# Reading a minibinder interface on RuvA, mutation by mutation

The chemical problem at this site is how to cover exposed hydrophobic side chains while accommodating the backbone polar groups, lysines and arginines around them. The target is the Holliday junction branch migration complex subunit RuvA from Brevibacterium, and the binder is an 87-residue minibinder that meets it mainly through helices 1 and 4. All structures and outcomes here come from computer modelling, so treat them as plausible but untested predictions.

Target sequence: MIRYLEGTVHTVSANSLTVVTSGVGREVFVTPAVAGRVRTGSEVALHTELIVREDALTLYGFDTPSELKLFSTLLGANGVGPKLALAILSVLSPDQVYGAISDNTPKVLTAVPGVGPKVAAKLIVDLQGKVPATSAVPSSGAGPASAEVVQALVGLGWKEATAIKAVEAVAPEMGQASVADMLKAALRELGGSR

Starting binder: SEDERILRRVRRQLLRFLRRIRRQLRRLGAEGAVAEVAAMAGGDDDDAADDADDDDSDLEGLSPQQLVNLGNQALATYRQVLRIFAQ

The two are predicted to dock like this:
């Protein structure tokens, strides 16, 4: 029910903030990176999710919608609660997690405290059908620029298959290209197709 | 120029996507959200009559707020494309 929270930081703890909005302080659990970059008196804006349990209402907050989306996706996996999902996001970026799922590399996930080989393998299986294809690194595209360009094209409304095909047509010849250059080339490629 | 043709194509794709989003929002009865997405198009969208064959299945199951978020994201990406081509 609380999807966004903006306010003044009243208290900073190791893994939480108290954020005051219009005189109301709300405790928000965050990553160490978020906690480390704010001070009492800082203005903060977080993408949040409210976790409701019989005896607790708990807010979790992230810097980006991508992190929040991954947090929500992780909660969909059997055996993954909010604390473990936050731990995953405290160690790995969304791209790293999505890459591990897409590439079926559970070892990447085992870097997270509380994620052993069995949990990592199960997480990959549970989430394989739930990872947005635009978040996966295309194997033929090689590198993060290709994934970002595919995501941009899908975000503009092109079908994912069409976006992937356009990037695959240009990426092998553009191994050192910036995202901007690859996006231009992919858009040019889309103009040449029906 | 080639850049101008590409940018016109990107704009047409954006406007088509925004029309698909509004069509789905109307199916959901979310009239306020329809108006919100219409404002993103900037009033250029009256030539939409020939989109009747669009397949909106990828938008099914999304809430009105998720649909509005897709529209905002598409517009932001379009602005980024404009900045890239202006360099």

Each round mutates the parent sequence, meaning the best design so far, and is judged against it.

## Round 1: L14M/Q73F

Binder L14, on helix 1, only grazes target L156, while Q73, on helix 4, has no lasting contact. The predicted affinity of the double variant comes out ahead, and it becomes the parent sequence.

M14 still only grazes L156, but F73 packs against target P113 and G155. The pose shifts, adding packing between binder Q13 and target G157. An aromatic ring plausibly suits the surface offered by proline and glycine, although neither mutation is tested alone.

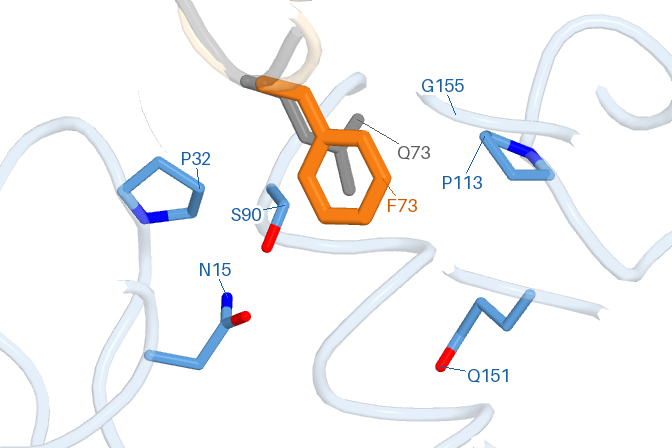
Q73F, with the old side chain in gray, the new one in orange and target residues, including P113 and G155, in blue. These views use one predicted model apiece and draw its polar contacts as dashes; a bond that most other predictions lack is treated as absent in the text.

## Round 2: Q13R/F17P

On helix 1, Q13 hydrogen-bonds to the backbone of target G157 and packs against G157 and W158, while F17 covers target L156 and G157. Built from the parent sequence, this variant is predicted to be the far weaker binder.

It has no reliable pose from which to read contacts. Proline probably disrupts the helix as well as removing an aromatic contact, but Q13R may share the blame.

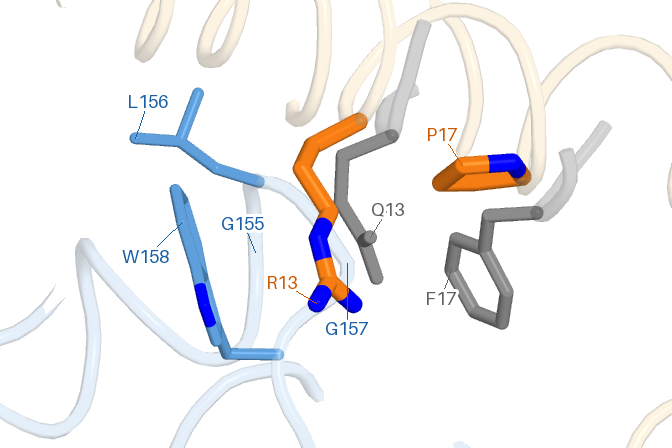
Q13R/F17P beside target L156, G157 and W158.

## Round 3: R5H/Q13F

R5, on helix 1, brushes target R194, and Q13 holds its hydrogen bond to target G157. In the model, it seems that this pair is strongly unfavorable to binding.

H5 has no steady partner, and F13 packs against target W158 without the hydrogen bond. The shifted pose lets binder R9 bond to the backbone of target L190 and binder I84 reach target L183, apparently without making up the loss.

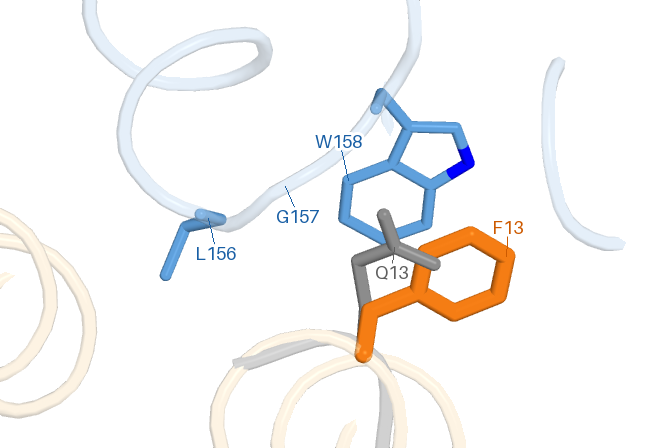
Q13F beside target L156, G157 and W158.

## Round 4: S63N

S63 sits in a binder loop, just touching target Q96. The binder bearing S63N is predicted to perform like the parent sequence, which stays in place.

N63 hydrogen-bonds to Q96, while binder Q13 loses its packing against target G157. A peripheral hydrogen bond may gain little because both partners must give up water to form it.

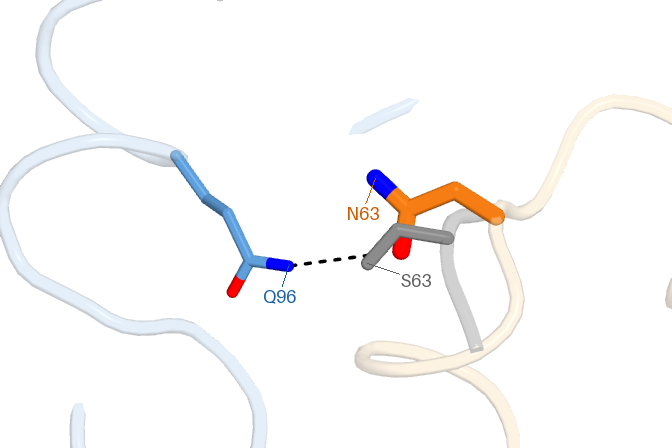
S63N beside target Q96.

## Round 5: V10N/V81I

V10, on helix 1, lies against target L156 and L187, and V81, on helix 4, also meets L187. In this binder, V10N/V81I sharply reduces predicted binding.

The pose shifts. I81 retains L187, whereas N10 loses it, keeps L156 and hydrogen-bonds to target W158. I suspect an amide is costly between leucines, but the extra bulk of I81 could also contribute.

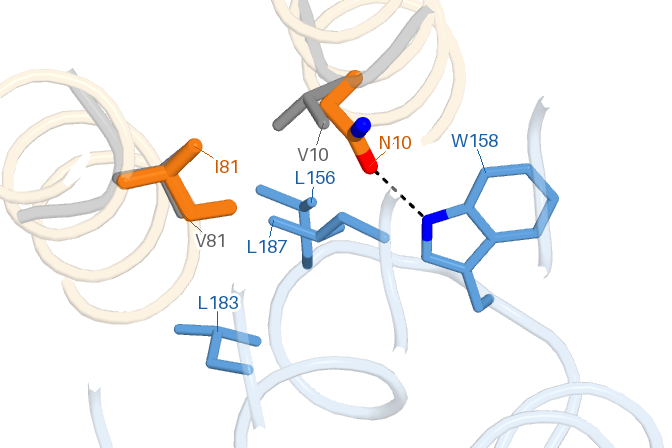
V10N/V81I among target L156, W158, L183 and L187.

## Round 6: Q13F

Binder Q13, with its hydrogen bond and packing at target G157 and its packing at W158, now changes alone. My guess, following the prediction, is that Q13F greatly weakens binding.

F13 still packs against both residues, but the pose moves and the hydrogen bond is gone. Phenylalanine cannot satisfy a backbone polar group, which is the likely problem. This mutation alone could account for round 3.

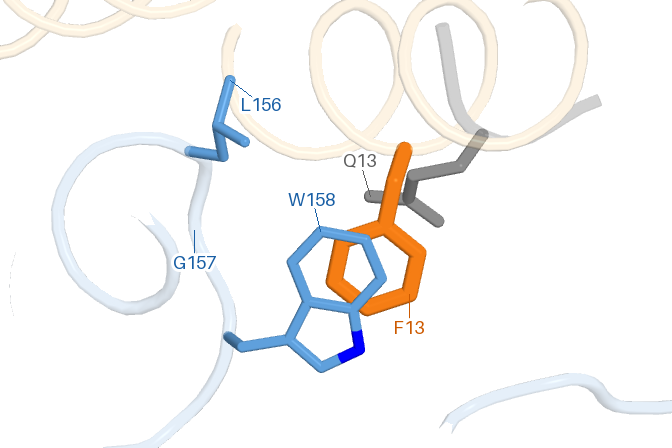
Q13F with target L156, G157 and W158.

## Round 7: I84L

I84, near the end of helix 4, rests on target A180 and K184. Set against the parent sequence, the computed affinity of I84L comes out behind.

L84 keeps A180 but trades K184 for target L183. Since the two side chains are isomers, shape is the likely explanation: isoleucine's branching may fit better against the hydrocarbon stem of the lysine.

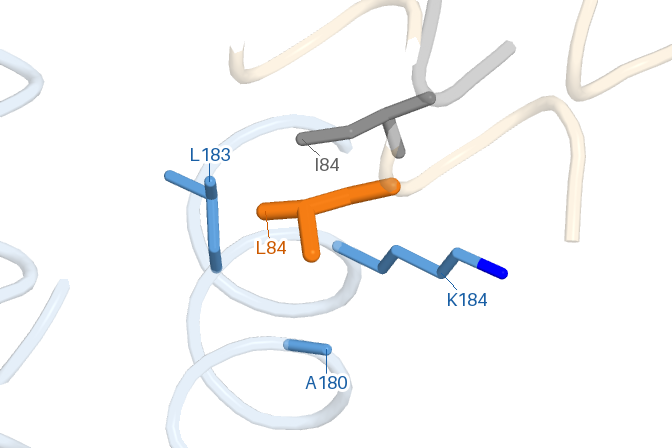
I84L beside target A180, L183 and K184.

## Round 8: E60R

E60, in a binder loop, forms a salt bridge with target K107. The E60R variant is modelled as neither a stronger nor a weaker binder than the parent sequence, and is not carried forward.

R60 finds no steady partner, while binder F73 gains target Q151. The salt bridge may be worth little on a flexible loop, or the added packing may offset its loss.

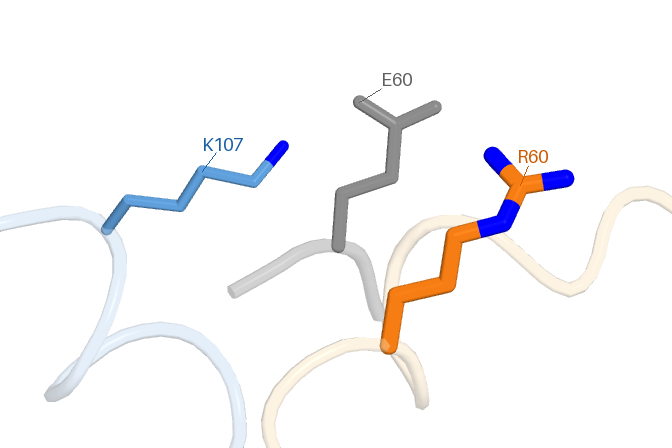
E60R with target K107.

## Round 9: F85G

F85, on helix 4, lies across target K184 and L187. It seems from the model that F85G, placed in the parent sequence, is highly unfavorable to binding.

No dependable pose emerges. Glycine removes the whole ring and favors helices poorly, so lost packing and a frayed helix end are both reasonable explanations.

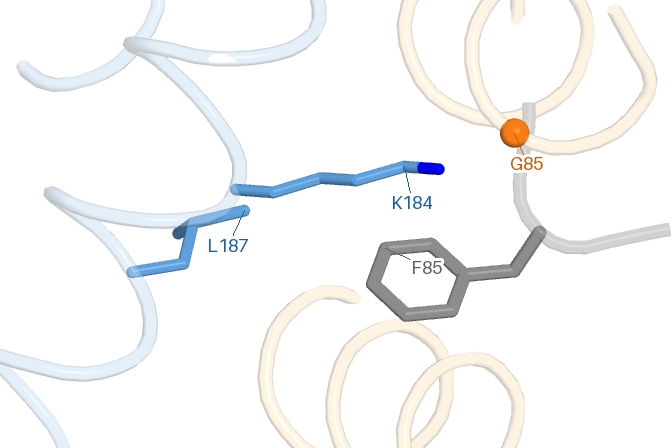
F85G beside target K184 and L187.

## Round 10: A76E

A76, on helix 4, makes glancing contact with target A14. The binder bearing A76E is predicted to underperform the parent sequence.

The pose shifts, and E76 has no stable contact. A larger, charged side chain probably fits poorly where alanine approaches the target, and it gains no salt bridge in return.

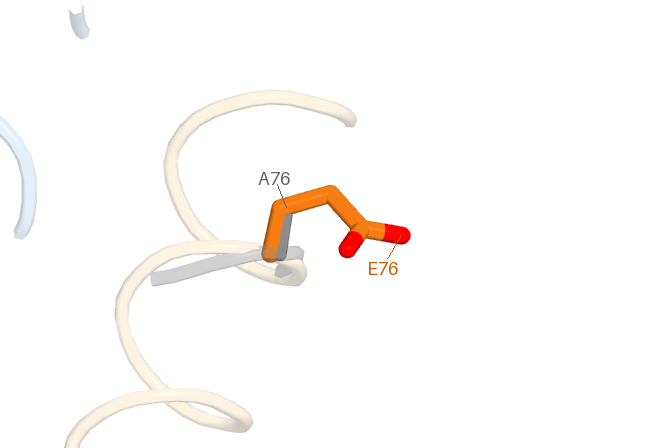
A76E, with no target residue near enough to be drawn.

## Round 11: R9M

R9, on helix 1, packs against target W158 and G191, with its positive charge near target R194. In this binder, R9M boosts predicted binding and joins the parent sequence.

M9 keeps both packing partners and adds target L187 and L190. Binder R5 gains a hydrogen bond to the G191 backbone, while Q13 loses its packing against target G157. Methionine likely helps by supplying a flexible, nonpolar chain without arginine's charge repulsion.

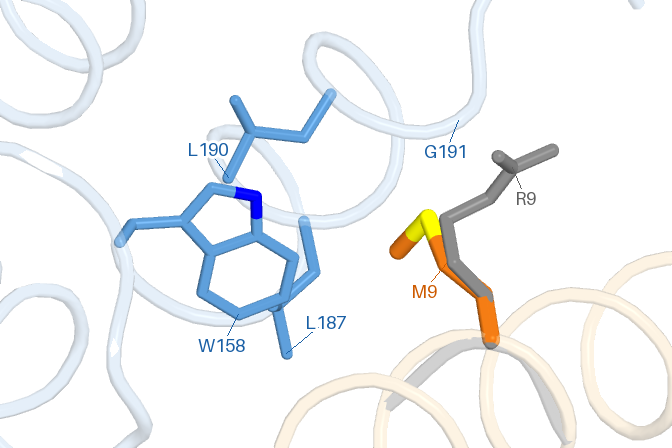
R9M among target W158, L187, L190 and G191.

## Round 12: Y78I

Y78, on helix 4, only skims target L156. The predicted affinity of Y78I falls behind that of the parent sequence.

I78 skims the same residue, so the contacts do not explain the result. Tyrosine might be supporting the binder's own fold.

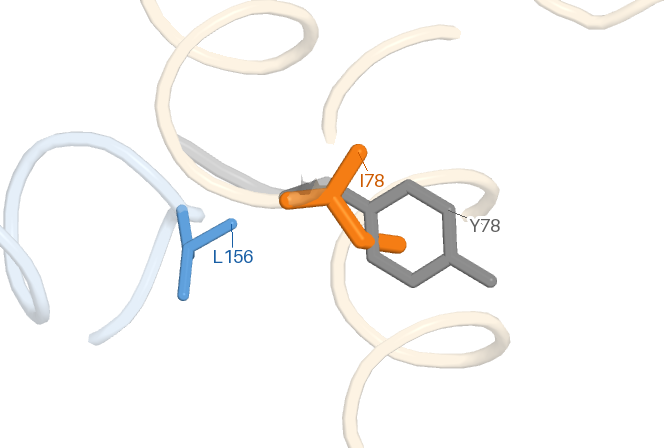
Y78I near target L156.

## Round 13: F17Y

Binder F17 covers target L156 and G157. Built from the parent sequence, F17Y is expected to bind about equally well, and F17 stays.

Y17 keeps both contacts, suggesting that the ring does the work and the hydroxyl is tolerated. Hydrogen bonds appear elsewhere, from binder Q66 to target Q96 and the V91 backbone, and from binder N69 to the target S90 backbone, with no evident net benefit.

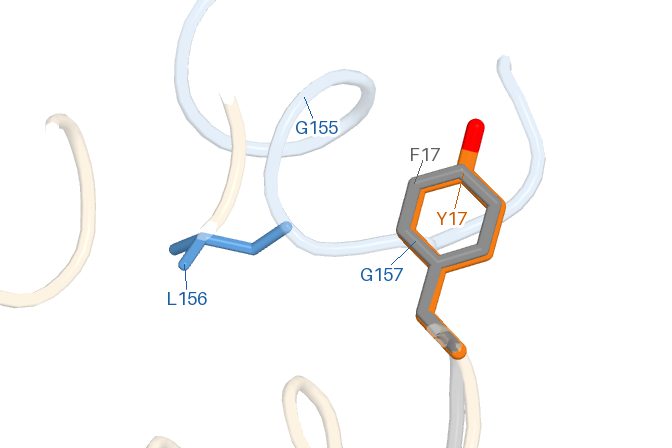
F17Y beside target G155, L156 and G157.

## Round 14: Q13G

In the current parent sequence, Q13 bonds to the target G157 backbone and leans on target W158. Q13G seems, by prediction, to be severely unfavorable to binding.

G13 merely brushes target L156. As the pose shifts, binder F17 loses L156 and V10 gains target W158. Both a large and a tiny replacement fare badly at position 13, which points to the hydrogen bond that neither can supply.

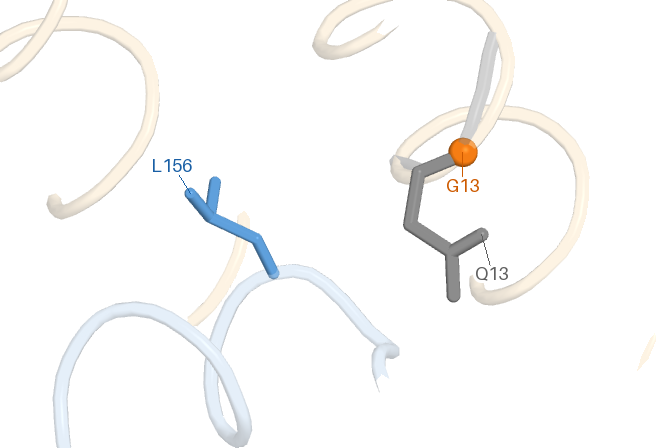
Q13G near target L156.

## Round 15: L67S

L67, on helix 4, makes no sustained contact with RuvA. The binder bearing L67S performs like the parent sequence in the model, and the mutation is not kept.

The pose shifts, but S67 also stays off the target, which probably explains the tolerance.

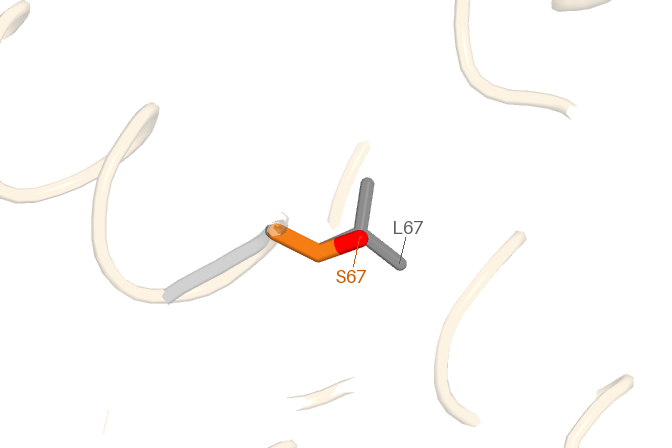
L67S, with no target residue close enough to show.

## Round 16: Q66I

Q66, also on helix 4, has no consistent target partner in the parent sequence. Here, Q66I improves predicted binding and is carried forward.

I66 packs against target L92 and Q96. A branched, nonpolar side chain likely extends the buried surface to a patch that glutamine does not hold steadily.

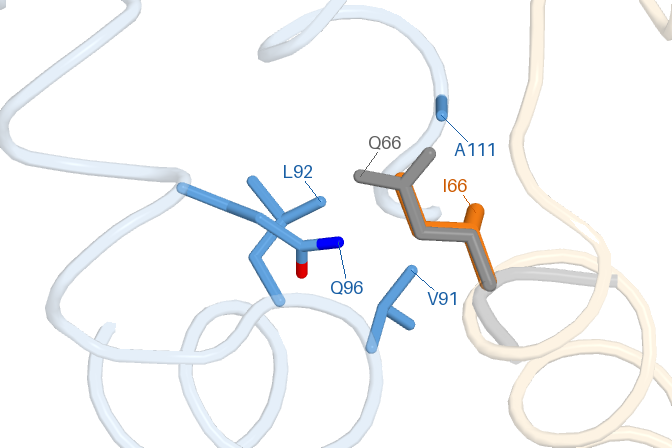
Q66I among target V91, L92, Q96 and A111.

## What this target wants

The best design carries R9M/L14M/Q66I/Q73F and is predicted, in a confidently modelled pose, to bind far better than the starting binder.

Final sequence: SEDERILRMVRRQMLRFLRRIRRQLRRLGAEGAVAEVAAMAGGDDDDAADDADDDDSDLEGLSPQILVNLGNFALATYRQVLRIFAQ

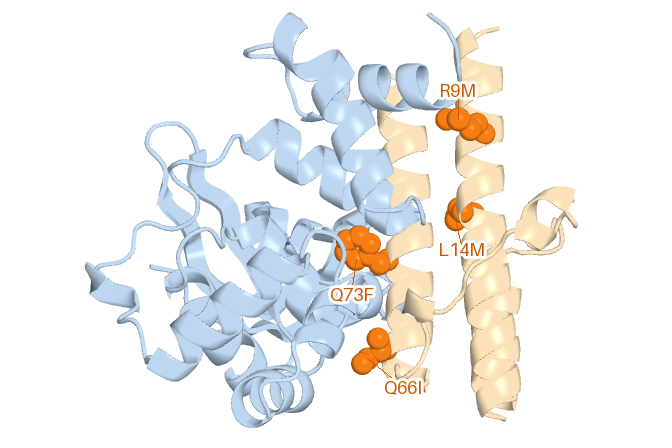
The whole final complex, with the target pale blue, the binder pale orange and side chains that differ from the start as orange spheres.

The predictions favor broad hydrophobic coverage around a specific polar contact. On helix 1, that means glutamine at 13 for the target G157 backbone, an aromatic ring at 17, and nonpolar M9 and V10 against the patch formed by target L156, W158 and L187.

On helix 4, they favor isoleucine at 66 beside target L92, a small residue at 76, and I84 and F85 along target A180, K184 and L187. F73 packs broadly around target P113 and G155, although its benefit is only seen together with L14M. The substitutions tried at binder positions 60, 63 and 67 make little difference.

The predictions argue against losing the Q13 hydrogen bond, removing the F85 ring, putting glutamate at 76 or leaving arginine at 9 near target R194. Proline at 17 and asparagine at 10 are suspect too, though each is tested only in a pair. Even I84L and Y78I lower predicted binding, so preserve side-chain shape as well as hydrophobic character.